# Mutating a minibinder against NADH dehydrogenase assembly factor 3

How do you cover a leucine-rich patch, an exposed strand edge and nearby acidic side chains with one small protein? That was the problem posed by this site on NADH dehydrogenase [ubiquinone] 1 alpha subcomplex assembly factor 3. All structures and binding outcomes here were computed, not measured.

Target: MYIDSYNSRGFMINGNRVLGPCALLPHSVVQWNVGSHQDITEDSFSLFWLLEPRIEIVVVGTGDRTERLQSQVLQAMRQRGIAVEVQDTPNACATFNFLCHEGRVTGAALIPPPGGTSHTSLGQAAQ

Starting 89-residue binder: HKSKKEKKERQRYLNITLLALFTLALVNGDKFTVVDKKGEKEYSAEEIEKAVKKLAKTKRAKRVYKRAKKAAKKGEAKPFYNITVYPIQ

The predicted pose of the binder on its target:
């Protein structure tokens, strides 16, 4: 599995256009109904521990910046034996691709970078 | 050469994932859509129920089914609501 590209609307993953935030599993991508890093709670990651065999590490992309997750969320994942790497989404995509090449059982939970660069490329500022 | 073991393991994992997701959709009464090379298929409630029964055959699958059902009834899987799944070949 490989993340080809991203923009403010979503991701291209193994040639599939995936709209909005998504959860990546070893052999599938699933819509992830989390609009911002502030919406992330313990149960935002429930799919990753419902499965067998368990995912070893989840890479979290919080948008255009690396944002903190609540310590309780990180503790819940640690208690379930799942490592969590929290990064901005561009870096999270690169990390996910790297870990998959290493052969680790890797998941991801990605929020498209907000920012609307697609809406402002010619710019309100181009004025 | 491609390993037959690797292909079989990938399919098993995909089936477990689909079972979990179908179970969440079944309990919540949510839409469930699969998007693949053939296009897009939205599953009816009847088709979701059939899929769960077909996939929940092994001891491992039944454990996953029970966990997903419990999580859905507790509201612990809300981010996976109105599910769209892209199986990756």
């Amino acid at each position: 599995m490989y993340i080809d590209s991203y923009n403010s609307r979503g991701f291209m993953i193994n040639g599939n256009r995936v709209l909005g935030p998504c959860a990546l599993l070893p052999h599938s991508v699933v819509q992830w109904n989390v609009g911002s890093h502030q919406d992330i709670t313990e149960d935002s990651f429930s799919l990753f521990w419902l499965l067998e065999p368990r995912i070893e590490i989840v890479v979290v992309g919080t948008g255009d910046r690396t944002e903190r997750l609540q310590s309780q969320v990180l503790q819940a994942m640690r208690q379930r034996g799942i490592a969590v790497e929290v990064q901005d989404t561009p870096n999270a995509c690169a990390t996910f691709n790297f870990l998959c090449h290493e052969g680790r059982v890797t998941g991801a939970a990605l929020i498209p970078p907000p920012g609307g660069t697609s809406h402002t490329s010619l710019g309100q500022a181009a004025q | 050469h491609k390993s037959k073991k690797e292909k079989k393991e990938r399919q098993r994992y995909l089936n477990i994932t689909l079972l979990a997701l179908f179970t969440l959709a079944l309990v919540n009464g949510d839409k469930f859509t699969v998007v693949d090379k053939k296009g897009e298929k939205e599953y009816s409630a009847e088709e979701i129920e059939k899929a769960v029964k077909k996939l929940a055959k092994t001891k491992r699958a039944k454990r996953v089914y029970k966990r997903a059902k419990k999580a859905a009834k507790k509201g612990e899987a809300k981010p996976f609501y109105n599910i769209t799944v892209y199986p990756i070949q």

The binder's first helix lay across target Leu25, His27 and Leu51, its third helix faced target Glu52, and its last strand paired with target Val29 and Gln31. Each round mutated the best binder so far, called the template.

## Round 1: Thr17→Ile/Val64→Asn/Tyr81→Phe

The predicted outcome of Thr17→Ile/Val64→Asn/Tyr81→Phe was a large loss of binding. The original residues had touched target Leu25, Glu52 and Asn33, respectively. The variant could not be placed reliably, so the cause stayed unclear.

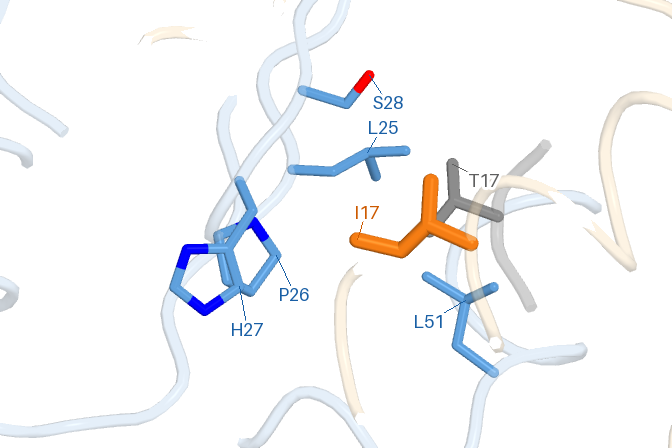
Thr17→Ile, with the old side chain gray, the new one orange, and target residues including Leu25 and Leu51 blue. Throughout, dashed lines are the polar contacts of just the one model drawn; the text follows the consensus of the predictions, so the two can differ.

## Round 2: Arg10→Ile/Leu14→Ile/Phe32→Val

Arg10→Ile/Leu14→Ile/Phe32→Val was predicted to be strongly favorable for binding and became the template. Binder position 10 kept its contact with target His27, and Ile14 packed against that histidine where leucine had only grazed it. Position 32 stayed off the interface. A snugger nonpolar surface around the histidine may have helped, though no mutation was tested alone.

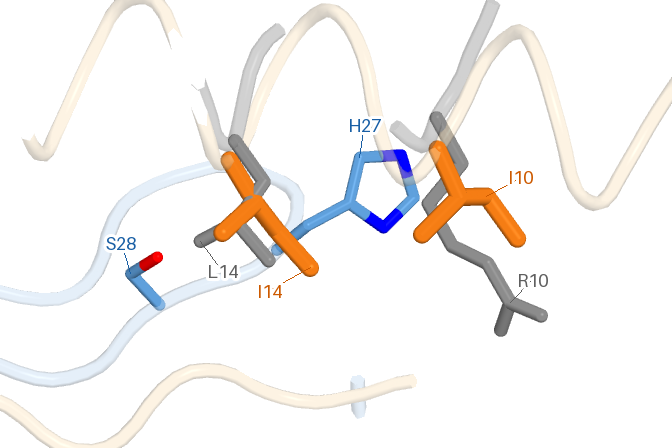
Arg10→Ile/Leu14→Ile beside target His27 and Ser28.

## Round 3: Ile14→Arg/Thr17→Phe/Val64→Gly

With Ile14→Arg/Thr17→Phe/Val64→Gly, affinity was expected to fall sharply. Binder Arg14 traded packing on target His27 for a hydrogen bond to its backbone, Phe17 reached further across the leucine patch, and Gly64 lost target Glu52. Glycine may also have destabilized its helix.

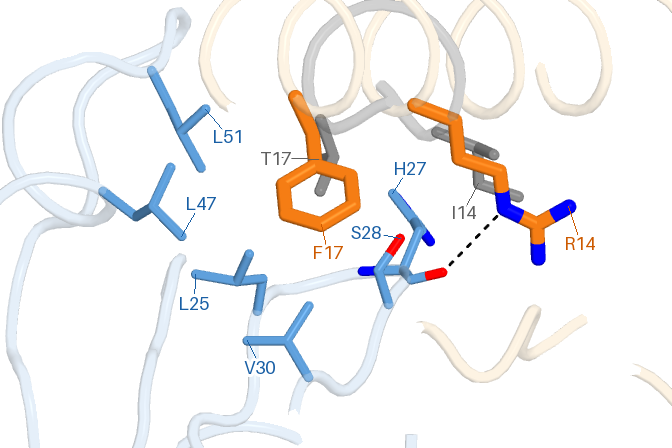
Ile14→Arg/Thr17→Phe with target Leu25, His27, Leu47 and Leu51.

## Round 4: Val85→Lys/Tyr86→Trp

Modelled binding after Val85→Lys/Tyr86→Trp was worse than the template's. Lysine gave up valine's packing on target Val30, while tryptophan kept target Val18 but lost the backbone bond to Val29. The strand pairing had probably loosened.

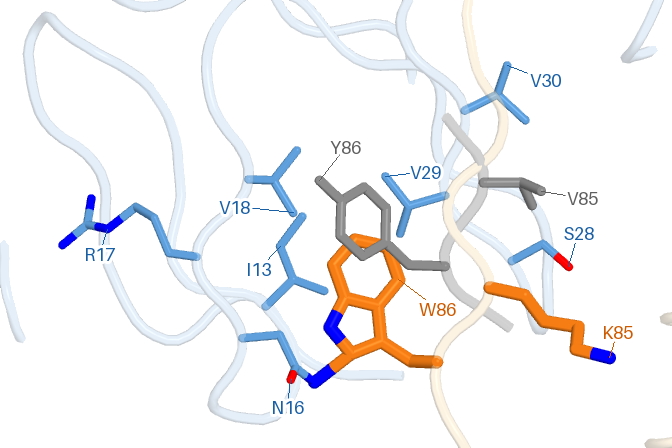
Val85→Lys/Tyr86→Trp near target Val18, Val29 and Val30.

## Round 5: Ile14→Ser/Phe80→Met/Thr84→Ser

In silico, the Ile14→Ser/Phe80→Met/Thr84→Ser variant's affinity declined steeply. Binder Ser14 only brushed target His27, Met80 lost target Trp32, and Ser84 paired with target Val29 instead of Gln31. Any of these could have contributed.

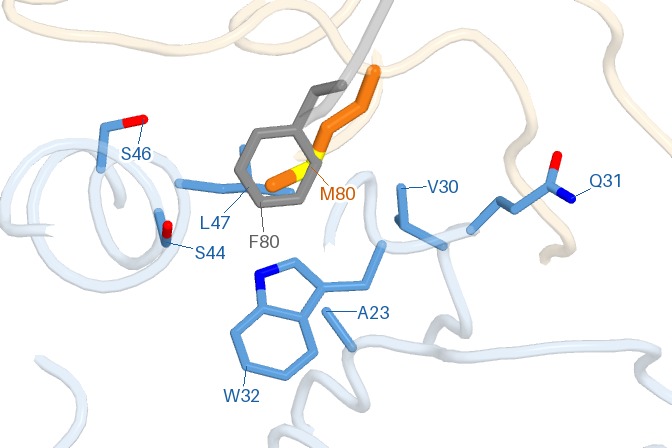
Phe80→Met among target Val30, Trp32 and Leu47.

## Round 6: Ile10→Trp/Arg67→Lys

Bottom line on Ile10→Trp/Arg67→Lys: much poorer predicted binding. Tryptophan still touched target His27. Lysine kept the salt bridge to target Glu52 but lost arginine's hydrogen bond to the target Leu50 backbone. Either the added bulk or the missing guanidinium, which can bond in several directions, may have mattered.

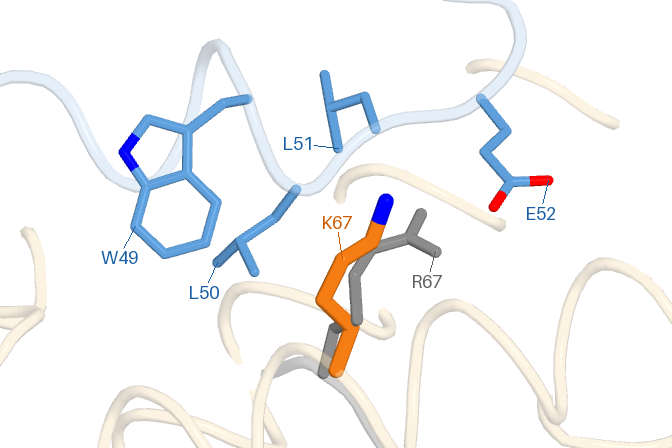
Arg67→Lys facing target Leu50 and Glu52.

## Round 7: Ile83→Asn/Tyr86→Phe

The computed outcome of Ile83→Asn/Tyr86→Phe was essentially no change, so the template stayed. Asparagine let go of target Val30 and Gln31. Phenylalanine lost target Asn16 but kept Val18 and the backbone bond to Val29, suggesting that the tyrosine hydroxyl was dispensable.

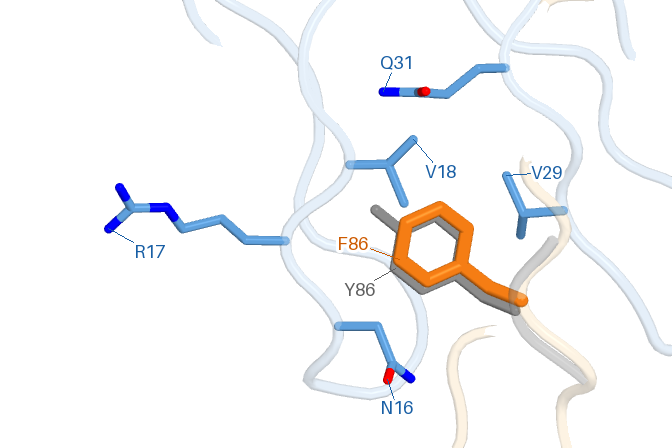
Tyr86→Phe beside target Asn16, Val18 and Val29.

## Round 8: Thr17→Ser/Phe80→Ser/Ile88→Asn

Thr17→Ser/Phe80→Ser/Ile88→Asn was unfavorable for predicted binding. Binder Ser17 scarcely reached target Leu25, Ser80 left the pocket formed by target Val30, Trp32 and Leu47, and Asn88 held no lasting contact. Lost hydrophobic burial was a likely cause.

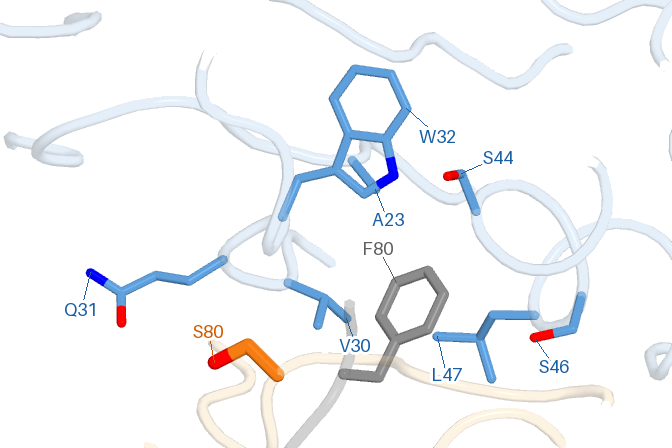
Phe80→Ser with target Val30, Gln31, Trp32 and Leu47.

## Round 9: Ala20→Ile/Tyr86→Ile/Ile88→Ser

With Ala20→Ile/Tyr86→Ile/Ile88→Ser, affinity was expected to decrease. Binder Ile20 gained packing on target Leu47, Leu50 and Leu51. However, binder Ser88 disengaged and Ile86 took over that position's contacts with target Met1, Asn14 and His27, suggesting that the strand had slipped register.

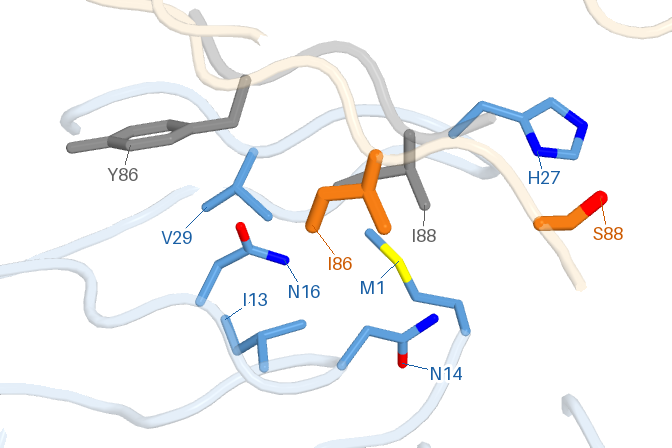
Tyr86→Ile/Ile88→Ser near target Met1, Asn14, His27 and Val29, with the old binder overlaid on the new pose.

## Round 10: Arg60→Pro/Gly75→Asn/Phe80→Tyr

Predicted binding after Arg60→Pro/Gly75→Asn/Phe80→Tyr was on par with the template, which was retained. Tyrosine kept a ring against target Trp32 and Leu47 and bonded to the Ser44 backbone. Proline removed a salt bridge to target Glu52, and binder position 75 remained peripheral. These effects were either small or offsetting.

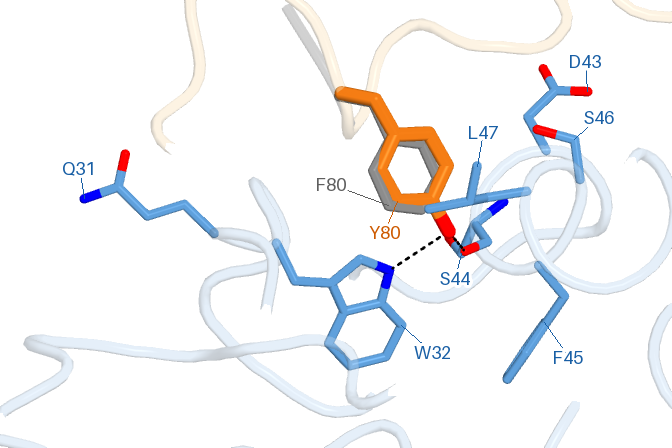
Phe80→Tyr beside target Trp32, Ser44 and Leu47.

## Round 11: Ile48→Met/Ile83→Val

In silico, the Ile48→Met/Ile83→Val variant's affinity improved, making it the new template. Valine touched target Val30 and Gln31 just as isoleucine had, and binder position 48 remained off the interface. The contacts did not explain the gain.

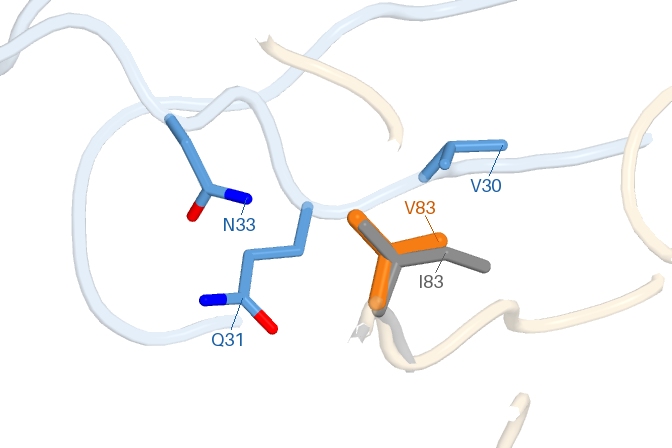
Ile83→Val next to target Val30, Gln31 and Asn33.

## Round 12: Phe80→Asn/Ile88→Tyr

Bottom line on Phe80→Asn/Ile88→Tyr: poorer modelled binding. Asparagine lost the ring's packing on target Ala23, Trp32 and Leu47. Tyrosine kept the backbone bond to target His27 but lost Ser28 and Val29. Both sites were probably less well filled.

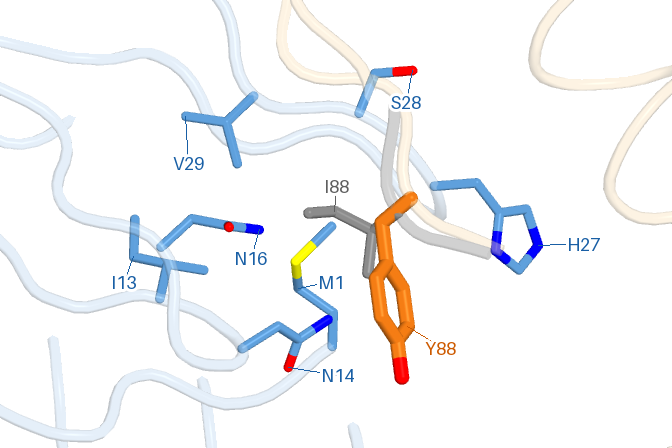
Ile88→Tyr among target Met1, Asn14, His27 and Val29.

## Round 13: Pro79→Ala/Tyr81→Arg

Pro79→Ala/Tyr81→Arg was favorable for predicted binding, and both mutations joined the template. Both positions kept their backbone hydrogen bonds to target Asn33, while alanine packed less widely than proline. A more relaxed loop or added positive charge might have helped, but the contacts gave no clear reason.

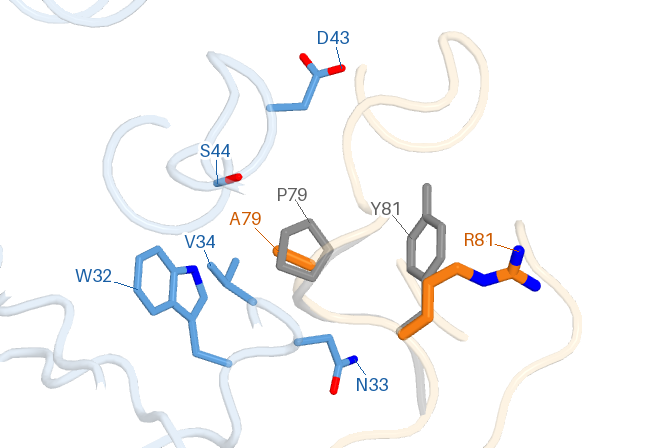
Pro79→Ala/Tyr81→Arg near target Asn33, Asp43 and Ser44.

## Round 14: Thr58→Ser/Thr84→Glu

The predicted outcome of Thr58→Ser/Thr84→Glu was no real change, and neither mutation was kept. Binder position 58 stayed clear of the target, while position 84 bonded to target Gln31 through its backbone, which glutamate supplied equally well.

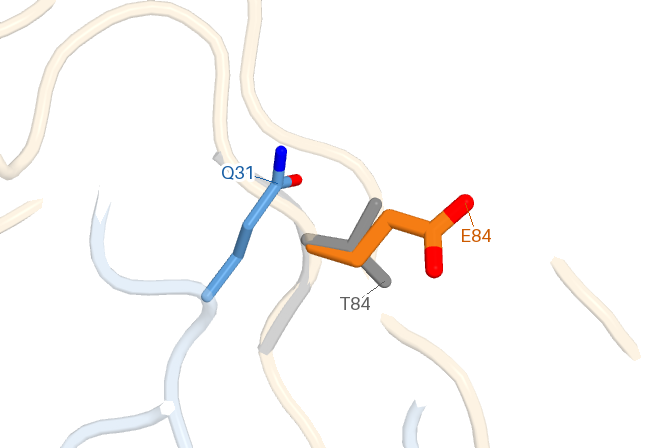
Thr84→Glu opposite target Gln31.

## Round 15: Ile10→Tyr/Phe80→Pro

Ile10→Tyr/Phe80→Pro was strongly unfavorable for computed binding. Tyrosine still met target His27, but proline exchanged the pocket at target Ala23, Trp32 and Leu47 for a contact with Asn33. That fit a need for an aromatic ring there, although bulk at binder position 10 may also have hurt.

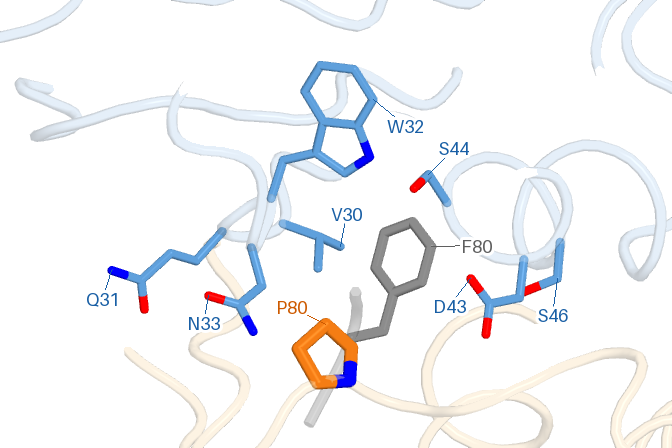
Phe80→Pro with target Val30, Trp32 and Asn33.

## Round 16: Tyr13→Arg/Glu76→Leu/Thr84→Val

With Tyr13→Arg/Glu76→Leu/Thr84→Val, affinity was expected to stay put, and the template stood. Arginine preserved tyrosine's packing and bonded to the target Pro53 backbone. Leucine removed a like-charge pairing with target Asp43, but a hydrogen bond to target Ser46 also disappeared. Valine kept the backbone bonds to target Gln31. Gains and losses may have cancelled.

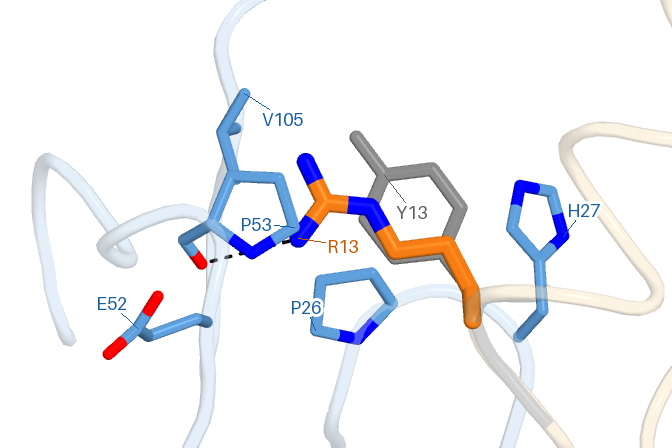
Tyr13→Arg beside target Pro26, His27 and Pro53.

## Arg10→Ile/Leu14→Ile/Phe32→Val/Ile48→Met/Pro79→Ala/Tyr81→Arg/Ile83→Val

The best design carried the mutations from rounds 2, 11 and 13. Its interface was confidently modelled, and it was predicted to bind far better than the start.

Final binder: HKSKKEKKEIQRYINITLLALFTLALVNGDKVTVVDKKGEKEYSAEEMEKAVKKLAKTKRAKRVYKRAKKAAKKGEAKAFRNVTVYPIQ

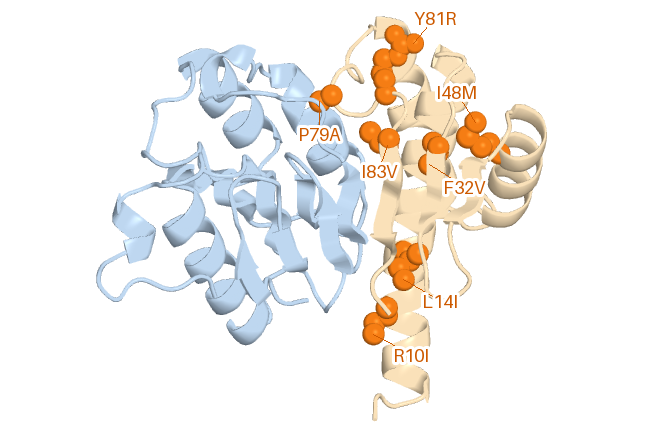
The final complex, with the target pale blue, the binder pale orange and side chains changed from the start as orange spheres.

## What the target wanted

Mutations always came in groups, so these preferences are inferences. The predictions favored compact hydrophobic side chains around target His27, namely isoleucine at binder positions 10, 14 and 88. They also favored phenylalanine or tyrosine at binder position 80, against target Trp32 and Leu47, and at position 86, against target Val18 and Val29.

The best-ranked binders kept Thr17 on target Leu25, and Val64 and Arg67 beside target Glu52. They also preserved backbone bonds to target His27, Val29, Gln31 and Asn33, with some side-chain freedom at binder positions 79, 81 and 84.

The predictions argued against nonaromatic residues at binder position 80, bulky aromatics at 10, polar residues at 14 or 88, and mutations that disturbed the strand pairing.